# Design review: a minibinder against a bacterial uridyltransferase/acetyltransferase

The target is bacterial N-acetylglucosamine-1-phosphate uridyltransferase / glucosamine-1-phosphate N-acetyltransferase.

Target sequence: MAITNCSIAPDARIFQPDLVNLYGCSIGAGSRIGAFVEIQAGCTVGARCKISSHSFLCEGVTLEDEVFVGHGVMFTNDRFPSSTNPDGSLKGADDWCCEPVHVGRGASIGTNATVLPGLRIGTGALVGAGAVVTRDVPDHAIVAGVPARIVGDRRHAPPPADASQLQTGGRA

Starting binder, 63 residues: RLRDLKVGEVLAYKNAKGKRQMAIKSKKGYVLLKEVKYDEKTGLSTYNQVAIFDTIEDLLKAA

Predicted starting complex, target first:
Amino acid sequence: MAITNCSIAPDARIFQPDLVNLYGCSIGAGSRIGAFVEIQAGCTVGARCKISSHSFLCEGVTLEDEVFVGHGVMFTNDRFPSSTNPDGSLKGADDWCCEPVHVGRGASIGTNATVLPGLRIGTGALVGAGAVVTRDVPDHAIVAGVPARIVGDRRHAPPPADASQLQTGGRA
Amino acid sequence: RLRDLKVGEVLAYKNAKGKRQMAIKSKKGYVLLKEVKYDEKTGLSTYNQVAIFDTIEDLLKAA
């Protein structure tokens, strides 16, 4: 476990810095990193994020500000993984295509969720615990299940006086 | 300063030789990082972990 070639904001918190594996990534202001987190090269963690223990950010993941990542969340970036090339040789760095994941501001990703390669999780979205995200998640959508499906909108609680004012799109 | 770190807190500082370092308090001790590269465009540095110390006294000797 080590911290190697990382940019870390001074008011970040890495609660067990001897129990993380962070390399080639940046950690934004006020962000909090749990034990047993791995963040690979090319990842960017924005400001005021929380990355709970045992989560894995594969190469190229971007978390915008105020993202919550639950425990044991798994990001992936290789759509057709294999150990070997067709000729039987081991794959090297030039033998696969990284399809990075992007997570919008204020999104929350529940414990044990899996995020497939190349997806965008929208601003303020909520991914339910244990979900397998197989498609882009719209802004403010609540998704759950395997495969994850839209089950709601996180902004669905209108202002008390104006509950009747929700008149377009996802009106309740 | 270094003596006031709470668990998980990160402190960036310059040592007596003017080199940028970072210390992080863990439950068991302290992690020391040293600047690898300074980016003048952003004003930000990247750091490598170089040591773990059990006590604040050992950290202060190396810091």
């Amino acid at each position: 476990m080590a911290i190697t070639n990382c940019s870390i904001a001074p008011d970040a918190r890495i609660f067990q810095p001897d129990l993380v594996n962070l390399y080639g990534c940046s950690i934004g202001a006020g962000s909090r990193i749990g034990a047993f987190v791995e963040i690979q090269a090319g990842c960017t963690v924005g400001a005021r994020c929380k990355i709970s223990s045992h989560s894995f950010l594969c190469e190229g993941v971007t978390l915008e500000d105020e993202v919550f990542v639950g425990h044991g969340v798994m990001f992936t970036n290789d759509r057709f993984p294999s150990s070997t090339n067709p000729d039987g040789s081991l794959k090297g760095a030039d033998d696969w295509c990284c399809e990075p994941v992007h997570v919008g501001r204020g999104a929350s990703i529940g414990t044990n969720a899996t995020v497939l390669p190349g997806l965008r999780i929208g601003t303020g979205a909520l991914v339910g615990a244990g979900a397998v995200v197989t498609r882009d998640v719209p802004d403010h959508a609540i998704v759950a299940g395997v495969p994850a499906r839209i089950v709601g909108d996180r902004r669905h609680a209108p202002p008390p006086a104006d509950a009747s004012q929700l008149q377009t799109g996802g009106r309740a | 300063r270094l003596r006031d770190l709470k668990v998980g807190e990160v402190l960036a500082y310059k040592n007596a030789k003017g080199k940028r370092q970072m210390a992080i308090k863990s439950k068991k001790g302290y992690v020391l990082l040293k600047e690898v590269k300074y980016d003048e465009k952003t004003g930000l540095s990247t750091y490598n972990q170089v040591a773990i110390f059990d006590t604040i006294e050992d950290l202060l000797k190396a810091a």

All structures and binding effects here are computed, not measured, and may be mistaken.

## Round 1: Ser45 to Lys

The Ser45 to Lys variant of the binder is predicted to bind about as tightly as the starting design. Ser45, on the binder's fourth strand, only grazes target Cys6 and Ser7, and lysine does the same. Its extra length and positive charge find no partner, and the starting design remains the incumbent.

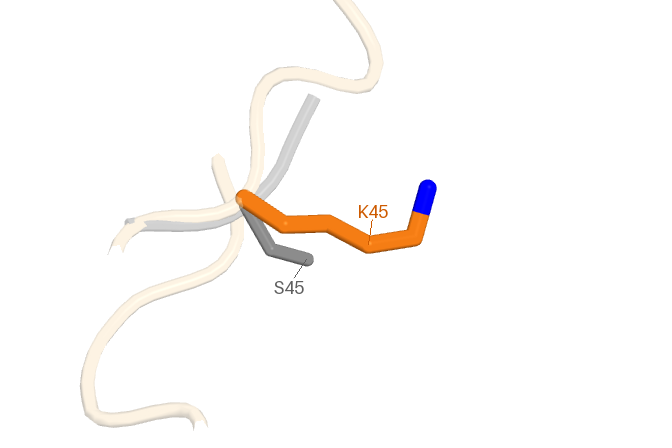
Binder Ser45 to Lys, with the old side chain in gray and the new in orange; target residues, blue in close-ups, are too distant to be drawn here. Dashes in these pictures mark polar contacts in a single prediction; some don't hold up in repeat predictions, and the text doesn't count them.

## Round 2: Thr46 to Phe

When introduced into the binder, Thr46 to Phe improves predicted binding. On the fourth strand, threonine hydrogen-bonds to target Asn5 and rests against Asn5 and Cys6. Phenylalanine gives up the hydrogen bond but extends the packing to target Ser7, which binder Leu44 now meets too. A broad ring laid along this stretch appears to be worth more than a small polar contact. The Phe46 design becomes the incumbent.

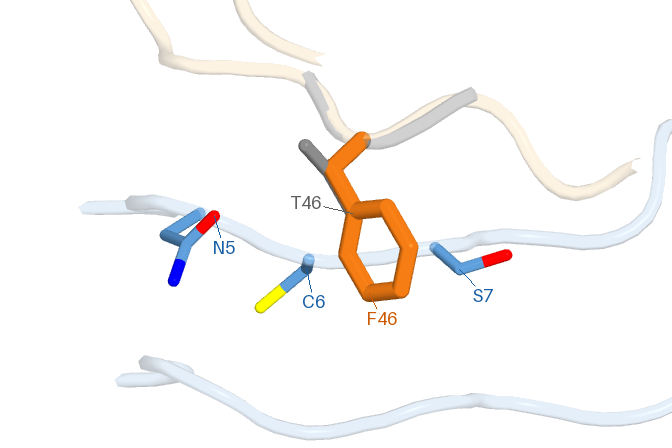
Binder Thr46 to Phe, with target Asn5, Cys6 and Ser7.

## Round 3: Asn48 to Phe and Gln49 to Arg

Compared with the incumbent, the binder carrying Asn48 to Phe and Gln49 to Arg shows a large loss of predicted affinity. Both original residues sit on the fourth strand, which pairs with a target strand. Binder Asn48 lies against target Thr4 and hydrogen-bonds to the backbone of target Asn5. Binder Gln49 holds target Ile3 through backbone pairing, a further hydrogen bond to its backbone, and packing.

The variant cannot be placed reliably on the target, so its contacts are unknown. A bulky ring and a long cation may fit this exposed backbone less well than amides do, but their effects cannot be separated. Neither is kept.

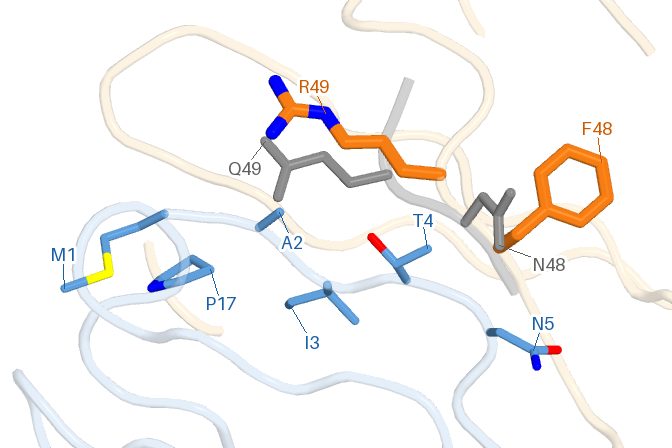
Binder Asn48 to Phe and Gln49 to Arg, with target Met1 through Asn5 and Pro17.

## Round 4: Val36 to Lys and Asn48 to Ser

Val36 to Lys with Asn48 to Ser registers as about neutral for predicted affinity. Binder Val36, on the third strand, only brushes target Asn5, and lysine makes no lasting contact. Serine at binder position 48 loses the packing against target Thr4 but preserves the hydrogen bond to the Asn5 backbone, which suggests that a small polar residue is enough there. The incumbent stands.

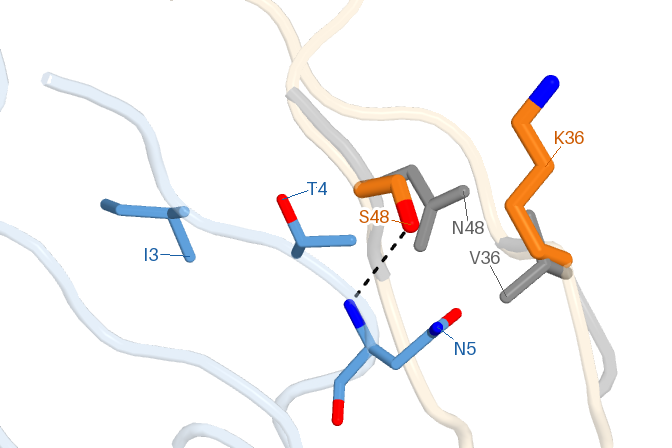
Binder Asn48 to Ser and Val36 to Lys, with target Ile3, Thr4 and Asn5.

## Round 5: Ile24 to Val and Lys28 to Glu

Carrying Ile24 to Val and Lys28 to Glu, the binder is expected to attach far less firmly. Ile24, on its second strand, touches target Ile14 and Pro17, whereas the shorter valine reaches only Pro17. Lys28, in a binder loop, sits just within reach of target Asp18, so glutamate brings two negative charges together. Lost hydrophobic packing and repulsion are both plausible causes, and both replacements are dropped.

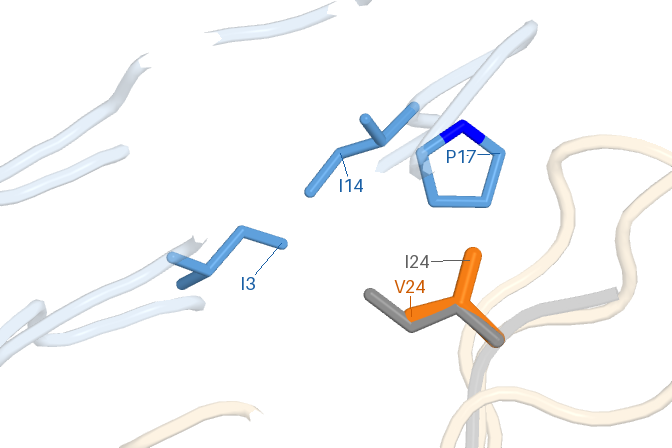
Binder Ile24 to Val, with target Ile3, Ile14 and Pro17.

## Round 6: Ser45 to Asp

The Ser45 to Asp variant is predicted to bind less tightly than the incumbent. In the incumbent, binder residue 45 makes a backbone hydrogen bond to target Ser7, and aspartate retains it, so the contacts do not explain the loss. Since lysine is tolerated in round 1, the cost may come from the negative charge or from aspartate's poor fit to strand geometry. Ser45 stays.

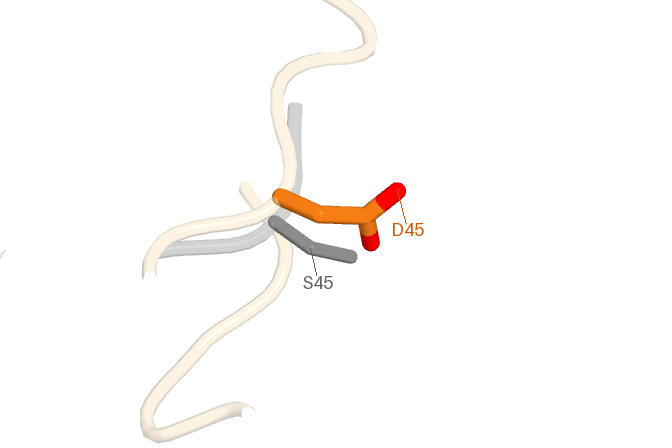
Binder Ser45 to Asp, with no target residue near enough to be drawn.

## Round 7: Phe46 to Trp and Ile52 to Leu

Introduced together, Phe46 to Trp and Ile52 to Leu have little effect on modelled binding. Tryptophan covers target Asn5, Cys6 and Ser7 as phenylalanine does, and also reaches Cys25. Further along the binder's fourth strand, position 52 loses a faint contact with target Asp18, and binder Asn48 no longer rests on target Thr4. Gains and losses may cancel, or all may be minor. The incumbent keeps Phe46 and Ile52.

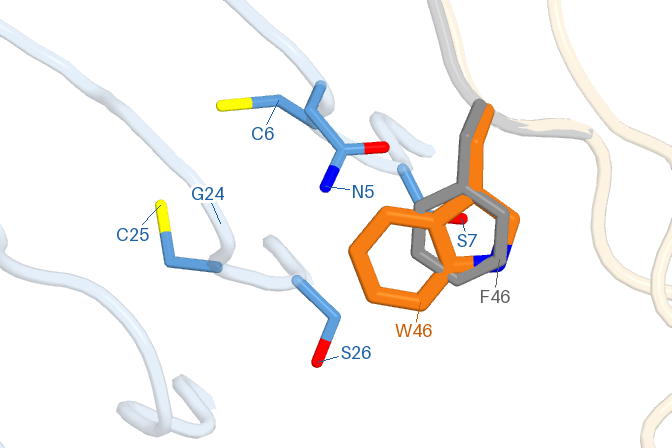
Binder Phe46 to Trp, with target Asn5 through Ser7 and Gly24 through Ser26.

## Round 8: Val31 to Ile and Ala63 to Ile

Relative to the incumbent, the binder with Val31 to Ile and Ala63 to Ile shows a gain in computed affinity. Val31, on its third strand, sits against target Pro17. Isoleucine keeps the branched shape that suits a strand, and its extra carbon extends the contact to target Asp18. Residue 63, at the binder's end, has no stable contact with the target in either form. Position 31 is thus the likelier source of the gain, though this round does not isolate it. Both replacements enter the incumbent.

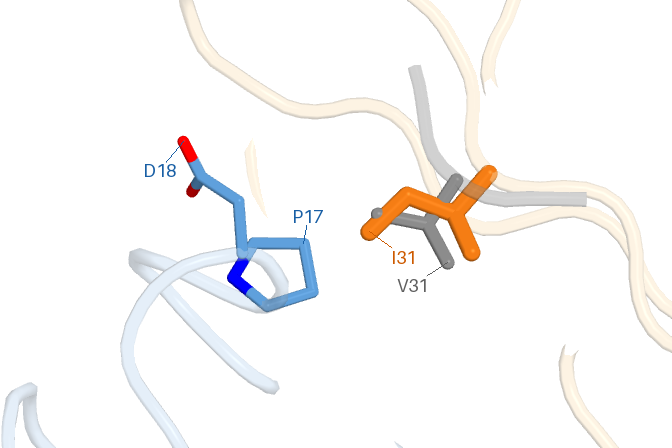
Binder Val31 to Ile, with target Pro17 and Asp18.

## Round 9: Tyr47 to Leu

The prediction flags Tyr47 to Leu as a large affinity loss. Either residue pairs the backbone of the binder's fourth strand with that of target Asn5 and Cys6. The visible change lies elsewhere, as binder Glu9 loses its salt bridge to target Arg13. The tyrosine ring may support the binder's fold or its seating on the target in a way that leucine cannot. Tyr47 is retained.

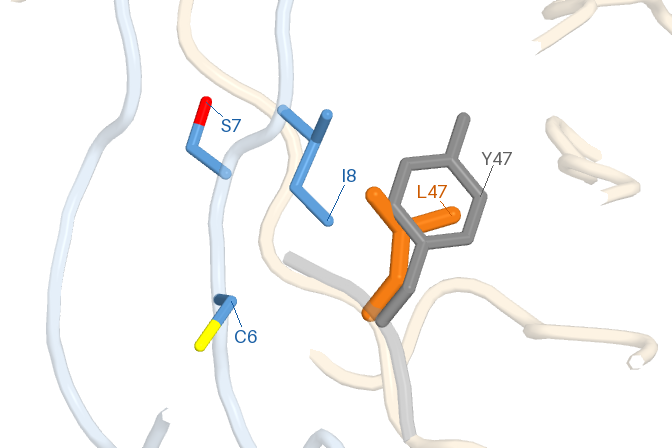
Binder Tyr47 to Leu, with target Cys6, Ser7 and Ile8.

## Round 10: Val10 to Leu and Tyr13 to Trp

With Val10 to Leu and Tyr13 to Trp, the binder is expected to attach more firmly. Both sit on its first strand. In the incumbent, Val10 meets only target Ile8, while the longer leucine spans Ile8 and Pro10, covering more of this nonpolar patch. Neither aromatic residue at binder position 13 holds a contact with the target. The contacts point to leucine, although an indirect contribution from tryptophan is possible. Both are carried forward.

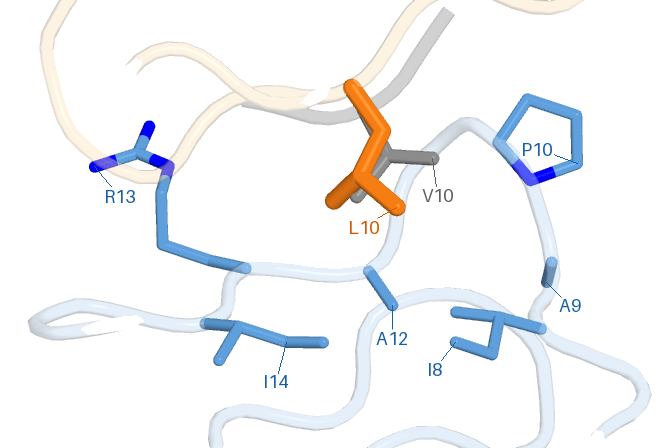
Binder Val10 to Leu, with target Ile8 through Pro10 and Ala12 through Ile14.

## Round 11: Phe46 to Thr

The Phe46 to Thr variant is modelled as binding less tightly than the incumbent. The restored threonine still lies against target Asn5 and Cys6, but both it and binder Leu44 fall short of target Ser7. This mirrors round 2 in a later design and strengthens the inference that the ring helps by extending the packed surface. Phe46 stays.

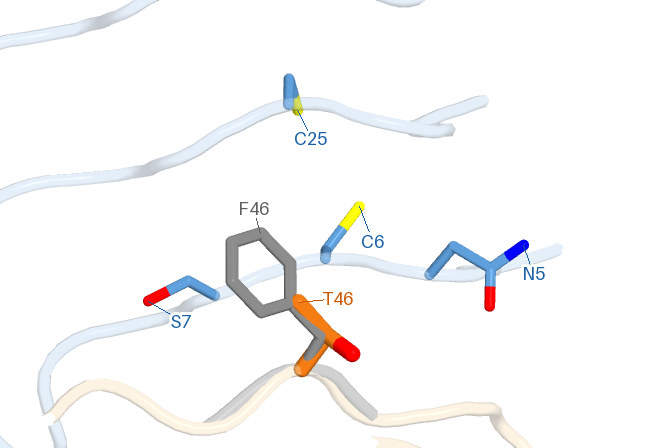
Binder Phe46 to Thr, with target Asn5, Cys6, Ser7 and Cys25.

## Round 12: Leu10 to Ile and Gln49 to Asn

Placed in the binder together, Leu10 to Ile and Gln49 to Asn impair predicted binding. Isoleucine, which branches closer to the backbone, keeps target Pro10 but trades Ile8 for the smaller Ala12. Asparagine at binder position 49 preserves the hydrogen bonds and packing with target Ile3. Losing target Ile8 is the more evident explanation, but the shorter amide could also carry a cost. The incumbent is unchanged.

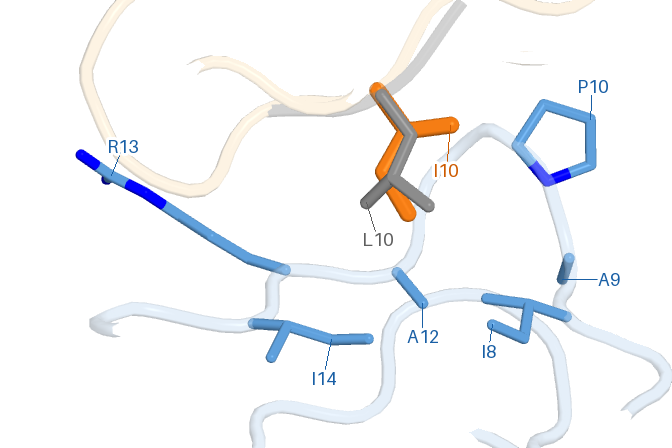
Binder Leu10 to Ile, with target Ile8 through Pro10 and Ala12 through Ile14.

## Round 13: Ile24 to Tyr and Ser45 to Thr

Against the incumbent, the binder carrying Ile24 to Tyr and Ser45 to Thr shows a steep drop in predicted affinity. Binder Ile24 at this stage rests on target Pro17 alone. Tyrosine adds target Ile8 and Ile14, but binder Leu10 loses its hold on Ile8. Threonine at binder position 45 keeps the backbone hydrogen bond to target Ser7. The large, partly polar ring may crowd a well-packed region, although threonine cannot be cleared of blame. Neither replacement is adopted.

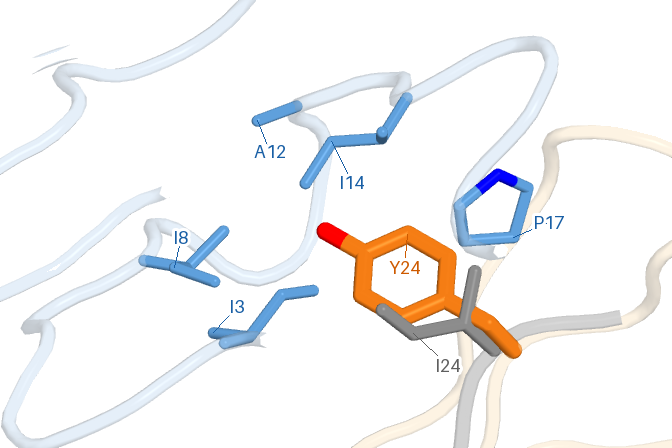
Binder Ile24 to Tyr, with target Ile3, Ile8, Ala12, Ile14 and Pro17.

## Round 14: Met22 to Tyr

Met22 to Tyr is flagged for a large loss of computed affinity. Methionine, on the binder's second strand, lies against target Ile8. Tyrosine keeps that contact and adds a hydrogen bond to the Ile8 backbone, yet binder Leu10 comes away from target Pro10. A rigid ring seems to disturb neighbouring packing that flexible methionine accommodates, at a cost the new bond does not repay. Met22 remains.

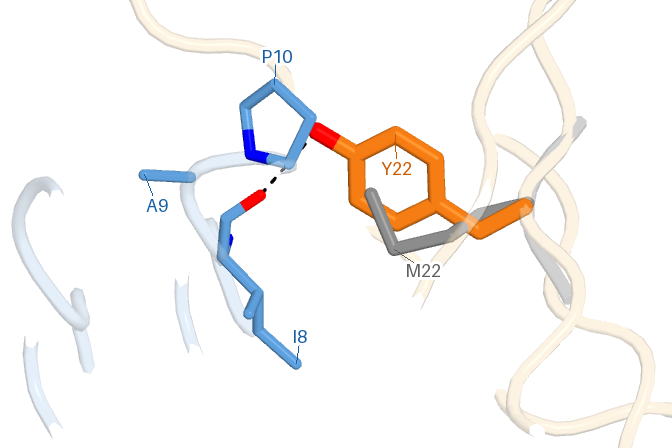
Binder Met22 to Tyr, with target Ile8, Ala9 and Pro10.

## Round 15: Phe46 to Tyr and Tyr47 to Lys

Carrying Phe46 to Tyr and Tyr47 to Lys, the binder is predicted to hold the target much less firmly. The original pair supplies packing along target Asn5 to Ser7 and backbone pairing with Asn5 and Cys6. The variant yields no dependable model of the complex to compare with this. Losing the ring at binder position 47 is the stronger suspect, given round 9, but the added hydroxyl at 46 is not tested alone. Both are discarded.

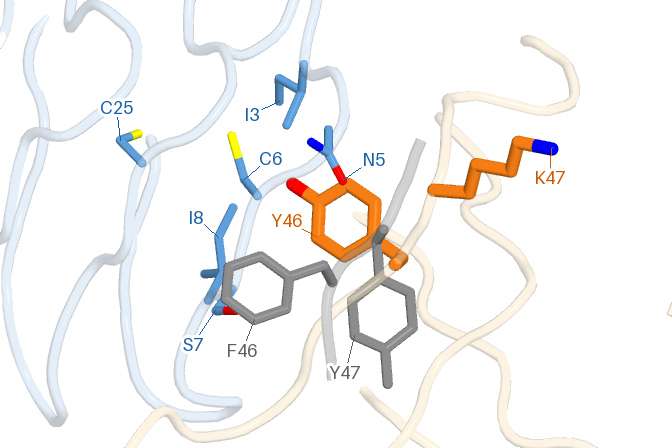
Binder Phe46 to Tyr and Tyr47 to Lys, with target Ile3, Asn5 through Ile8, and Cys25.

## Round 16: Leu10 to Met and Ile31 to Val

The variant with Leu10 to Met and Ile31 to Val is expected to bind less tightly than the incumbent. Methionine keeps target Ile8 and Pro10 and spreads onto Ala12, Arg13 and Ile14. Valine keeps target Pro17 but gives up Asp18. The result agrees with a benefit from binder Ile31, though ordering a flexible methionine may also be costly. Leu10 and Ile31 stay in the incumbent.

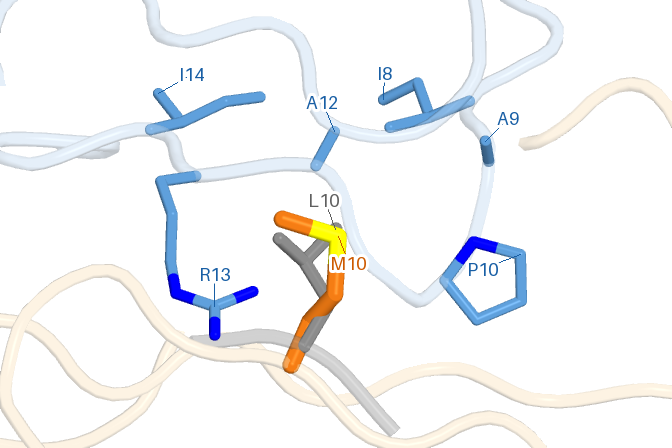
Binder Leu10 to Met, with target Ile8 through Pro10 and Ala12 through Ile14.

## Round 17: Tyr47 to Phe

When introduced into the binder, Tyr47 to Phe leaves predicted binding essentially unchanged. Backbone pairing with target Asn5 and Cys6 persists. Set beside the large loss with leucine, this suggests that the aromatic ring matters and the hydroxyl is dispensable. The incumbent keeps Tyr47.

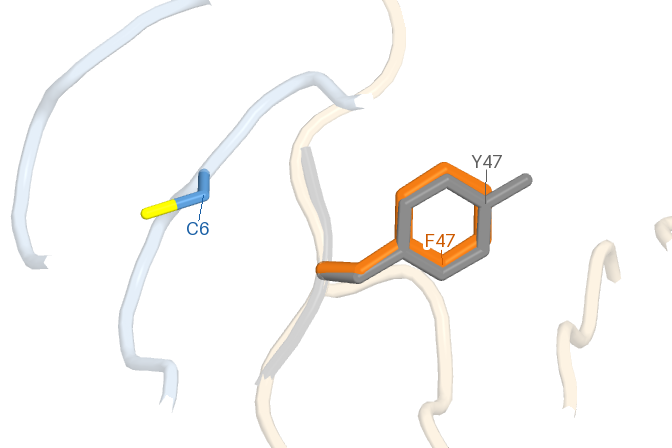
Binder Tyr47 to Phe, with target Cys6.

## The final design

The best design overall is the incumbent from round 10, which is predicted to bind far better than the start. It carries Val10 to Leu, Tyr13 to Trp, Val31 to Ile, Thr46 to Phe and Ala63 to Ile.

Final sequence: RLRDLKVGELLAWKNAKGKRQMAIKSKKGYILLKEVKYDEKTGLSFYNQVAIFDTIEDLLKAI

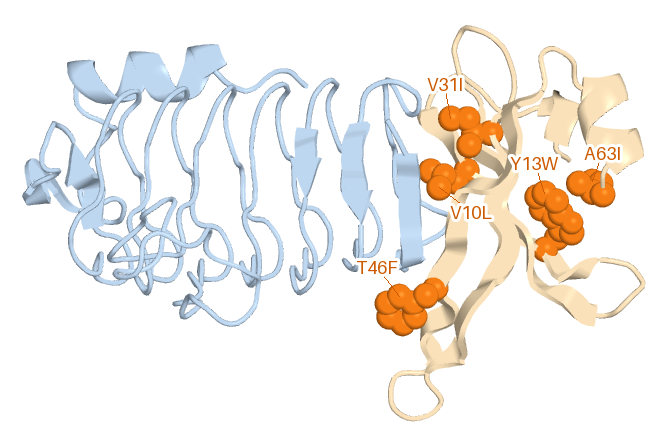
The whole final complex, with the target in pale blue, the binder in pale orange and the side chains that differ from the start as orange spheres.

## What this target wants from a binder

The predictions favor a binder strand paired with target Ile3 to Cys6 through the backbones of binder residues 47 and 49. Along that strand they favor aromatic side chains at 46 (Phe, with Trp apparently tolerated) and at 47 (Tyr or Phe). Binder position 48 appears to suit a small hydrogen-bonding residue, Asn or Ser, and Gln is the best-supported choice at 49.

Against the target loop from Ile8 to Asp18, the predictions favor medium-sized nonpolar side chains. Binder Leu10 and Met22 cover target Ile8, with Leu10 also reaching target Pro10, while binder Ile24 and Ile31 cover target Pro17. The preferences at 10, 24 and 31 are inferred from paired replacements. Binder Gly8 pairs with the backbone of target Ile14, binder Glu9 forms a salt bridge with target Arg13, and binder Leu33 meets target Ile3, though none of these positions is varied.

The predictions argue against Tyr at binder position 22, Asp at 45, Thr at 46 and loss of the ring at 47. With less certainty, they also disfavor Val or Tyr at 24, an acidic residue near target Asp18, and Phe at 48 combined with Arg at 49. Added contact appears to help only when the packing around it stays intact.